Changing a nanobody against an ArnR1-like winged helix-turn-helix protein

The target is an ArnR1-like winged helix-turn-helix domain-containing protein from Methanomicrobiales, possibly just one domain of it: MNDPGMEEQIFETAIRMQLCGKKTLEMTFSPRRIRVLLPPKRMLASESQVPVSKVTAFLAEMEQKNLIHAEQRGGMWSTEKGNRIIAGLLATKYRKEAAEVLGETVLRDLLKRL

The starting nanobody, numbered sequentially along its chain, is: QVQLQESGGGLVQAGGSLRLSCAASAALSEFDWVGWYRQAPGKERAAAAAASVEGYTIAADSVKGRFTISRDNAKNTVYLQMNSLKPEDTAVYYCAAIDFEEGVQYYWGQGTQVTVSS

Predicted complex (target, then binder):
């Protein structure tokens, strides 16, 4: 039995907090990699109204599925596999907000590369 | 050229259920995302629910827990099960397929009216 909403909920919370709240999207662009920075887990928990222990468990499972990667010196980042979920969010539910923050040209180029 | 054909719309009383179907002329696996958008009177069209080829799903907050998207790849058909319908769900519902191959390409069906009476 799958609960496919858990990974999407974490990515969605991260995207909403950044695009709708901060009006920014923090990411790395390079020839080999595009990745998106996730907010700290305590902020994800507060925004989702879910205990930090549950968010911690979800993040651990997502890392085991290669959807995110924790850097040794800070930050939880999306992987190439996780970017497919993020691309869906940017192309569907948050399309308007993404275009407002990134601009239409940048958004289209980002979706093409993800 | 992709064709999407919706069916299952209609008039239903509040609290009722309805199942929309969308048949695609191409394999659903050829699209990165398939789903349903809706446009209520006086509002912009917005995503209601979508599913990726990998099985991830996205749903608008207003329909979470009430609407369930599913796909039948063998029949090239995507479904939207709508439960606990409210008058606010009244809208034209459009089937959509999204392909990232050469930028973002949206393919749309013709739309089917869903009307929820109080």
């Amino acid at each position: 039995m799958n609960d496919p909403g858990m990974e999407e909920q974490i990515f969605e919370t991260a995207i909403r907090m950044q695009l709708c709240g901060k009006k920014t999207l923090e990411m790395t662009f390079s020839p080999r990699r595009i990745r998106v920075l996730l907010p700290p887990k305590r902020m994800l928990a507060s925004e989702s109204q879910v205990p930090v222990s549950k968010v911690t468990a979800f993040l651990a499972e997502m890392e085991q599925k290669n959807l995110i990667h924790a850097e040794q010196r800070g930050g939880m980042w999306s992987t190439e596999k996780g970017n497919r979920i993020i691309a869906g969010l940017l192309a569907t539910k948050y399309r308007k907000e993404a275009a407002e923050v990134l601009g239409e040209t940048v958004l289209r180029d980002l979706l093409k590369r993800l | 050229q992709v064709q999407l054909q919706e069916s299952g719309g209609g008039l239903v009383q509040a609290g009722g259920s309805l199942r929309l179907s969308c048949a695609a002329s191409a394999a659903l696996s050829e699209f990165d995302w398939v789903g349903w958008y809706r446009q209520a009177p006086g509002k912009e069209r917005a995503a209601a629910a979508a599913a990726s080829v990998e099985g991830y799903t996205i749903a608008a907050d207003s329909v979470k827990g009430r609407f369930t998207i599913s796909r039948d790849n063998a029949k090239n058909t995507v479904y939207l099960q709508m439960n606990s319908l409210k008058p606010e769900d009244t809208a034209v519902y459009y089937c959509a397929a999204i392909d990232f191959e050469e930028g973002v390409q949206y393919y749309w069906g013709q739309g089917t009216q869903v009307t929820v009476s109080s």

Nothing here is measured in an experiment; all structures and binding effects are computational predictions.

The first trial makes one change in the binder's CDR3. With F100Y in place, the binder is predicted to fall far short of the starting design. Phe100 rests against the target's Ala87 and Ala91, whereas the tyrosine variant has no reliable pose. These small nonpolar side chains offer a hydroxyl no partner, so burying one there may be costly. The starting design remains the current lead.

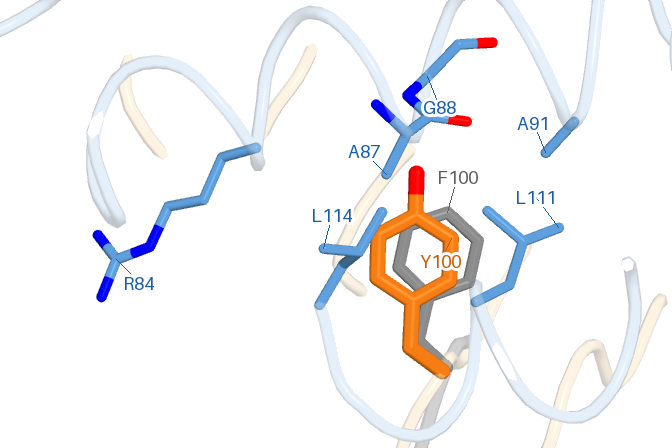
F100Y is shown near the target's Ala87, Gly88, Ala91 and Leu111, with the old side chain gray, the new one orange and target residues blue. Each close-up shows one of several predicted models, with close polar atoms joined by dashes; the text follows the consensus of the predictions, so the two can differ.

When it comes to I98V, also in CDR3, predicted binding gets worse. Ile98 only grazes the target's Thr92, and the valine variant cannot be placed with confidence. So light a contact hardly explains the loss, though the missing methyl group might help support the loop. Ile98 stays.

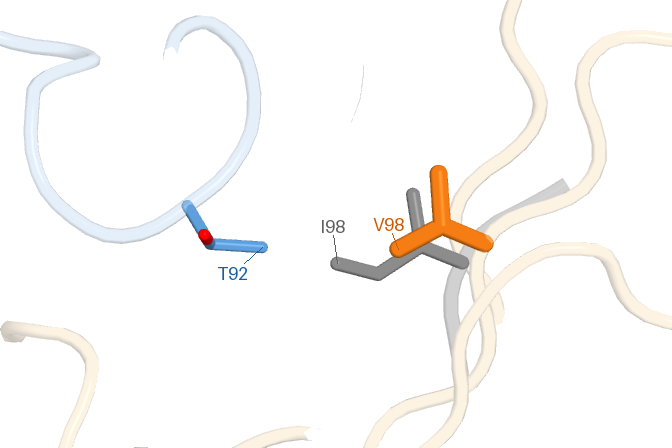
I98V is shown beside the target's Thr92.

Versus the current lead, the Y56R variant is predicted to be the weaker binder. In CDR2, Tyr56 lies against the target's Glu8 and Ile85. Arginine could in principle pair with the glutamate, but no dependable pose emerges. The site probably values a broad ring more than a complementary charge, and the change is dropped.

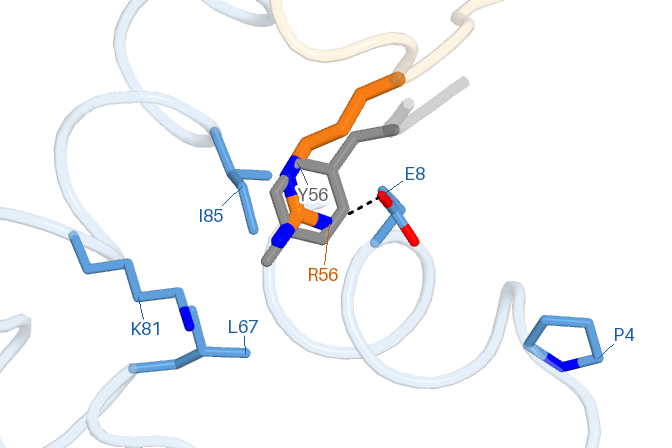
Y56R is shown with the target's Glu8, Leu67, Lys81 and Ile85.

The modelled grip of the A59G variant on the target tightens. This CDR2 position hydrogen-bonds to the target's Lys93 through its backbone, which glycine does just as alanine did. Elsewhere, the binder's Trp33 gains a hydrogen bond to the backbone of the target's Arg84. The binder's Lys64 loses its salt bridge to Glu12 but also escapes the like charge of Lys93. A small shift in seating may account for the gain, and this variant becomes the current lead.

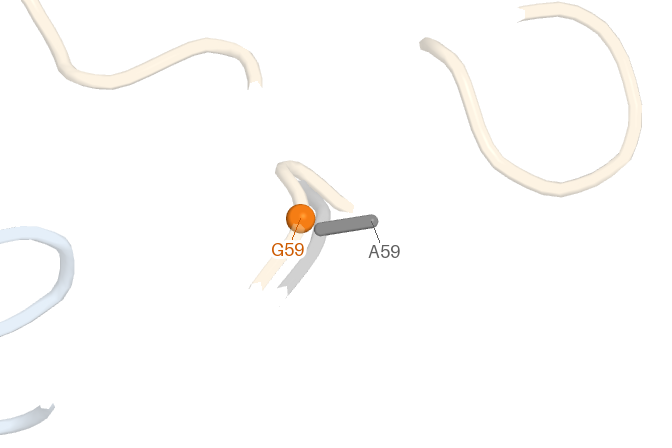
A59G is shown, with no target residue close enough to draw.

The next trial combines E30R, V53I, G59A and E101S, and the set is predicted to be affinity-neutral. Position 30 in CDR1 has no lasting contact either way, position 53 in CDR2 still brushes the target's Arg84, and Ser101 in CDR3 now just reaches Lys112. Ala59 keeps the backbone bond, while the binder's Lys64 regains both its salt bridge and its repulsion. These mostly peripheral changes may do little or may offset one another. None is kept.

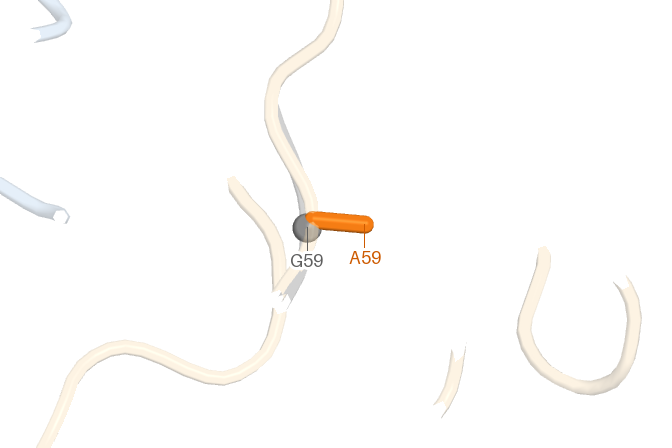
G59A is shown, with no target residue near enough to appear.

I98P renders the binder much less potent at binding the target in the prediction. A faint touch on the target's Thr92 gives way to an equally faint one on Ala91, which cannot explain so large a drop. Proline restricts the backbone and removes its amide hydrogen. Together with the valine result, this suggests that Ile98 helps shape CDR3, and it is retained.

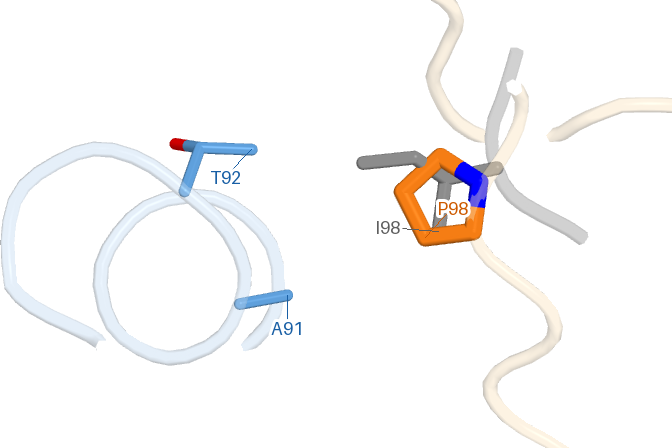
I98P is shown next to the target's Ala91 and Thr92.

With G55D, Y56F, I58H and G103E in place, the binder is expected to underperform the current lead by a wide margin. Before the changes, Gly55 skims the target's Glu8, Tyr56 covers Glu8 and Ile85, Ile58 sits on Gly88, Leu89 and Lys93, and Gly103 skims Lys112. Afterwards there is no trustworthy pose. An acid near Glu8 and a polar ring on a largely nonpolar patch are both plausible culprits, but the trial cannot separate them. The set is discarded.

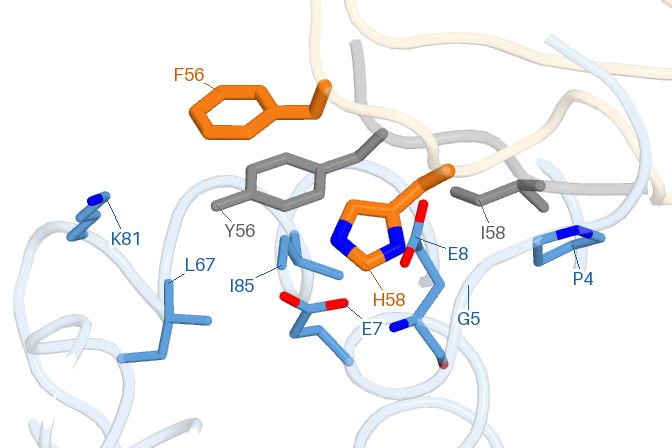
I58H and Y56F are overlaid on the earlier design's pose near the target's Glu8, Leu67, Lys81 and Ile85.

As for T57R in CDR2, computed binding gets better. The backbone hydrogen bond to the target's Glu8 persists, and the longer side chain now lies against Pro4, in the loop near the target's N-terminus. A salt bridge also appears between the binder's Glu44 and the target's Lys96. Arginine's long aliphatic stem probably supplies packing that threonine is too short to offer. The variant becomes the current lead.

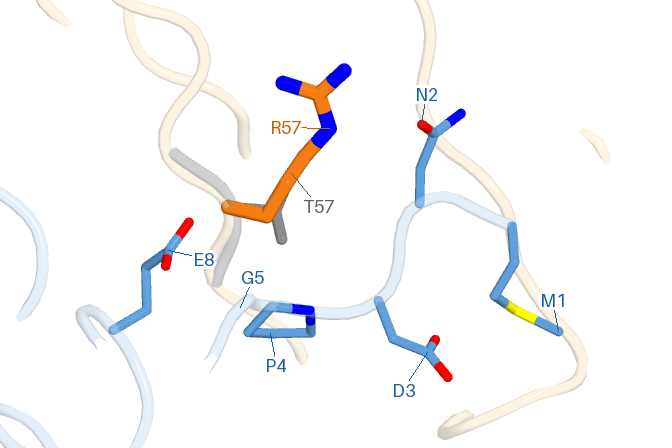
T57R is shown with the target's Asn2, Asp3, Pro4 and Glu8.

Set against this new lead, the R57S variant is predicted to be a far weaker binder. Serine keeps the backbone bond to the target's Glu8 and adds a hydrogen bond to the backbone of Asn2, but gives up the packing on Pro4. The binder's Gly65 also loses a backbone hydrogen bond to Asp3. A new polar contact apparently cannot replace the reach of a long side chain, so Arg57 stays.

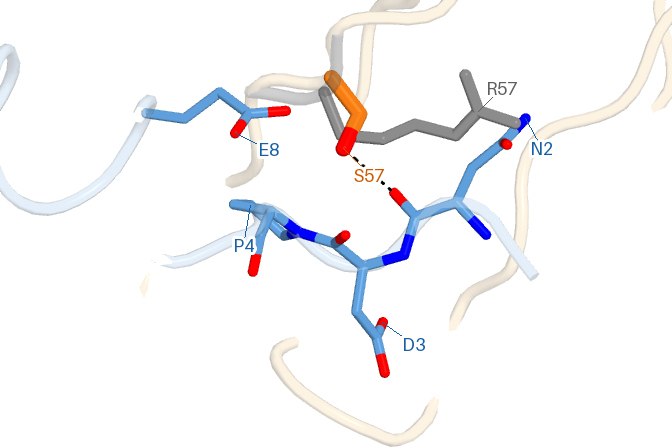
R57S is shown beside the target's Asn2, Asp3, Pro4 and Glu8.

The predicted hold of the G103D variant on the target grows firmer. Like glycine, the aspartate in CDR3 only brushes the target's Arg108 and Lys112, while the binder's Phe100 gains packing on Leu111. A negative charge suits those basic neighbors and may draw the loop closer, even without a direct salt bridge at this stage. The change joins the current lead.

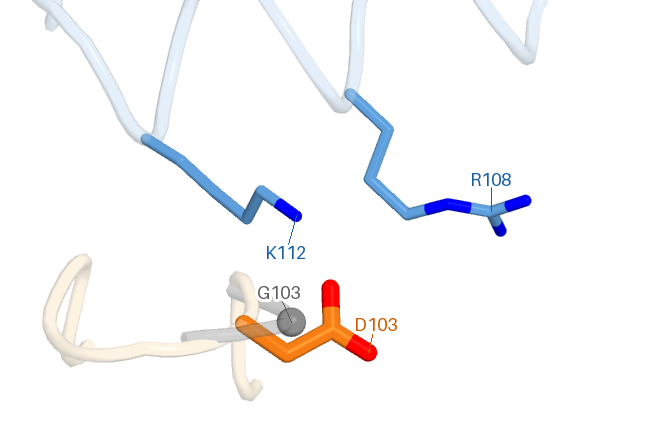
G103D is shown near the target's Arg108 and Lys112.

Tried alone, G59A is classed by the prediction as affinity-neutral. Alanine preserves the backbone bond to the target's Lys93 and adds packing on Pro4, while the binder's Arg57 settles against Asn2. In exchange, the binder's Thr68 loses a hydrogen bond to Asn2, and its Lys64 again approaches the like charge of Lys93. Glycine's earlier advantage thus seems to depend on the surrounding sequence. The current lead keeps Gly59.

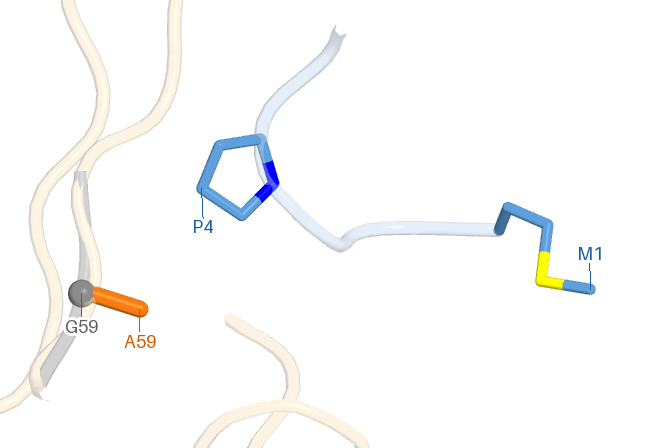
G59A is shown with the target's Met1 and Pro4.

Y106F leaves the binder with far lower predicted potency at binding the target. In CDR3, Tyr106 packs on the target's Ala91 and hydrogen-bonds both to that residue's backbone and to Arg95. Phenylalanine keeps only the packing. Elsewhere, the binder's Trp33 picks up a bond to the Arg84 backbone and its Thr68 loses the one to Asn2. The hydroxyl that seems unwelcome at position 100 appears crucial here, where it has partners. Tyr106 stays.

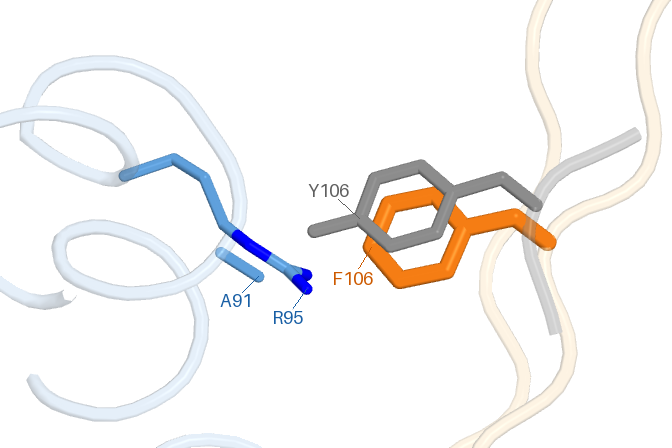
Y106F is shown beside the target's Ala91 and Arg95.

With E54Q, I58S, I98Y and F100I together, the modelled binder falls well below the current lead. Glu54 in CDR2 forms a salt bridge with the target's Arg84, which neutral glutamine cannot do. Serine is much smaller than Ile58 on the Gly88 and Leu89 patch, tyrosine adds bulk where Ile98 grazes Ala91 and Thr92, and isoleucine removes the ring covering Ala87, Ala91 and Leu111. No convincing pose results, and any of these changes could be responsible. All are dropped.

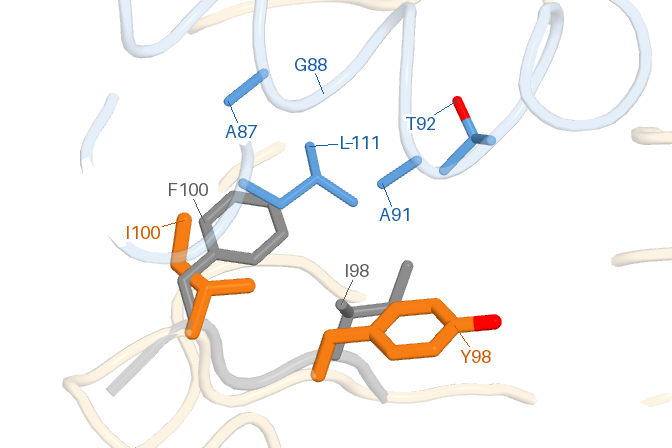
F100I and I98Y are overlaid on the earlier design's pose near the target's Ala87, Ala91, Thr92 and Leu111.

In the case of Y56H, predicted binding worsens. Histidine still lies against the target's Glu8 and Ile85 and even adds a hydrogen bond to Glu8. Its ring is smaller and more polar than tyrosine's, so the bond probably fails to repay the lost nonpolar surface. As with arginine, courting the glutamate does not help, and Tyr56 remains.

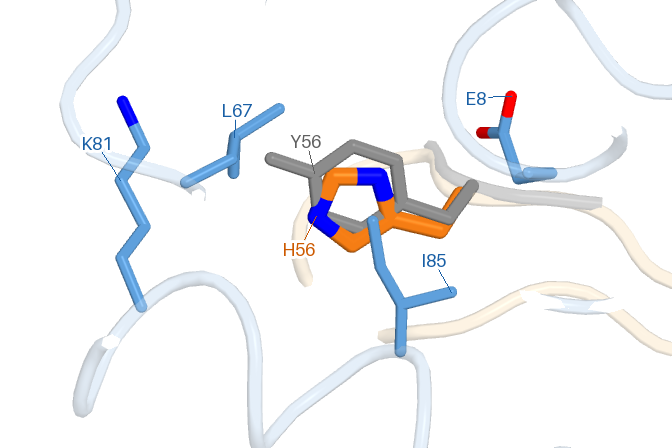
Y56H is shown with the target's Glu8, Leu67, Lys81 and Ile85.

Compared with the current lead, the variant carrying A50Q, G55F, Y56F and Y106L is expected to be much the weaker binder. Larger side chains replace Ala50 and Gly55 in CDR2, which lightly touch the target's Thr92 and Glu8, and the ring on Glu8 and Ile85 loses its hydroxyl. The resulting pose is too uncertain to read. Leucine cannot make Tyr106's hydrogen bonds, so the loss is consistent with Y106F, although crowding may contribute too. The lead is unchanged.

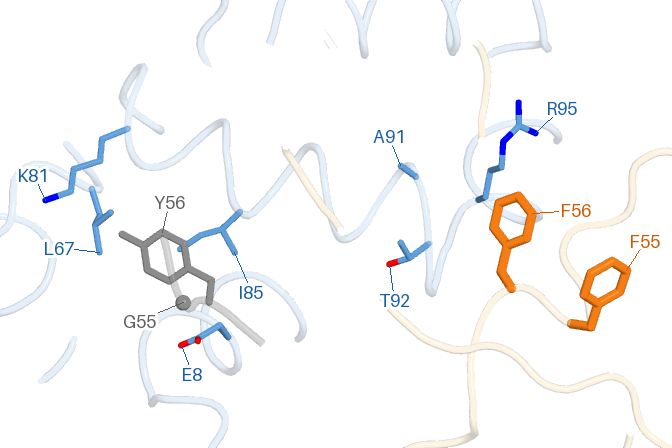
Y56F and G55F are overlaid on the earlier design's pose near the target's Glu8, Leu67, Lys81 and Ile85.

With Y56V, I58R, E102L and V104L, the computed grip on the target loosens sharply. Valine removes the ring from the target's Glu8 and Ile85, and arginine brings a positive charge to the position that packs on Leu89 and Lys93. In CDR3, an acid grazing Lys112 disappears, and Val104, which rests on Arg108 and Leu111, grows larger. With no reliable pose, blame cannot be assigned. None of these changes is carried forward.

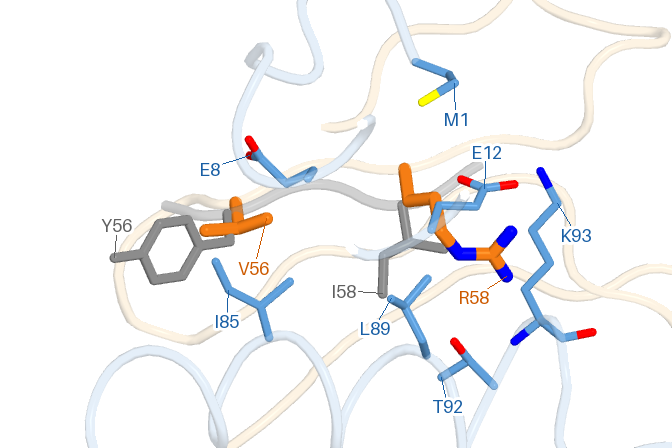
I58R and Y56V are overlaid on the earlier design's pose near the target's Glu8, Ile85, Leu89 and Lys93.

The combination of D32H, Y56W, G59I and Q105D is predicted to be affinity-enhancing. Trp56 keeps tyrosine's contacts with the target's Glu8 and Ile85 and spreads onto Leu67, Lys81 and Arg84. In CDR1, His32 trades a salt bridge with Arg84 for a hydrogen bond and packing. Ile59 keeps the backbone bond to Lys93 and reaches Pro4, while position 105 in CDR3 still has no steady contact. The binder's Trp33 also bonds to the Arg84 backbone, and its Val104 packs on Lys112. The larger ring fits the pattern at position 56, but no change is isolated, so the credit is shared. All four enter the current lead.

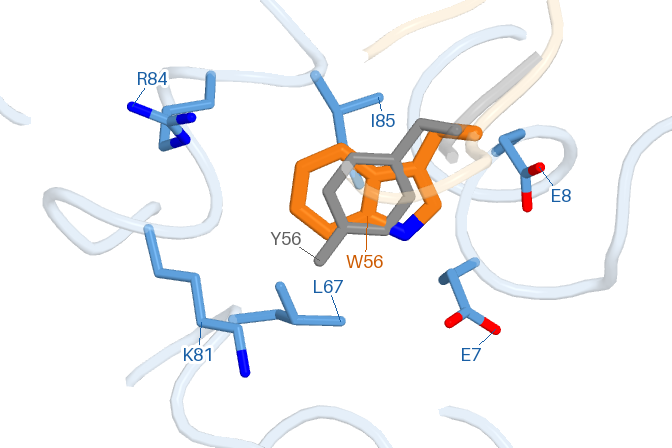
Y56W is shown among the target's Glu8, Leu67, Lys81, Arg84 and Ile85.

A50N makes the binder neither more nor less potent at binding the target, according to the prediction. Asparagine turns a light touch on the target's Thr92 into real packing. However, the binder's His32 loses its hydrogen bond to Arg84, and its Tyr37 loses one to the Ala91 backbone. The gain and losses may cancel, and Ala50 stays.

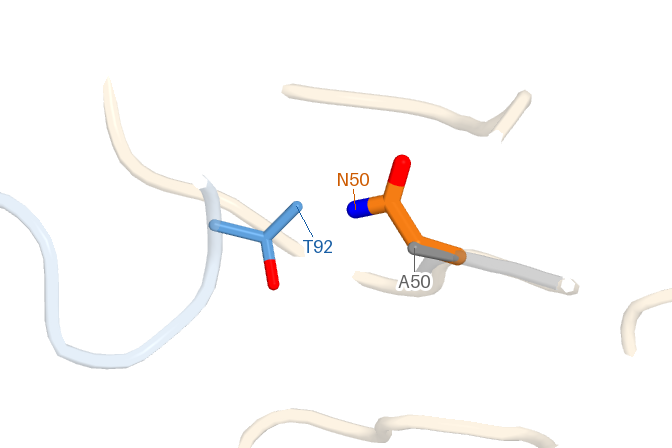
A50N is shown beside the target's Thr92.

The best design overall carries D32H, Y56W, T57R, A59I, G103D and Q105D. It has a confidently modelled interface and is predicted to bind far better than the starting design.

Its sequence is: QVQLQESGGGLVQAGGSLRLSCAASAALSEFHWVGWYRQAPGKERAAAAAASVEGWRIIADSVKGRFTISRDNAKNTVYLQMNSLKPEDTAVYYCAAIDFEEDVDYYWGQGTQVTVSS

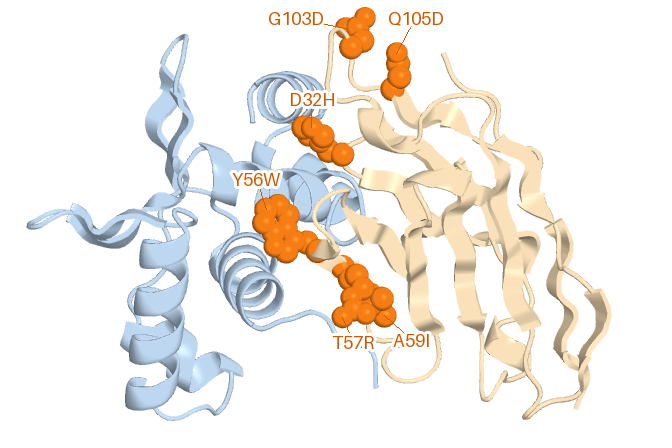
The whole final complex is shown with the target pale blue, the binder pale orange and side chains that differ from the start as orange spheres.

Against this target, the predictions favor broad packing on the helical surface from Arg84 to Ala91, secured by well-placed polar contacts. In the binder's CDR2, they favor a large aromatic at 56 over the target's Ile85 and a long arginine at 57 reaching the N-terminal loop. The best design also keeps nonpolar Ile58 on Gly88 and Leu89 and surrounds the target's Arg84 with His32, Trp33 and Glu54, though these positions are never varied alone. Position 59 bonds to Lys93 through its backbone and accepts several side chains.

In CDR3, the predictions favor isoleucine at 98, phenylalanine at 100 against the target's Ala87, Ala91 and Leu111, and tyrosine at 106 bonding to Ala91 and Arg95. They also favor aspartate at 103, which forms a salt bridge with the target's Lys112 in the final model. They argue against adding a hydroxyl at 100 or removing it at 106, putting valine or proline at 98, shortening 57, and trading the large ring at 56 for a charged or smaller polar side chain.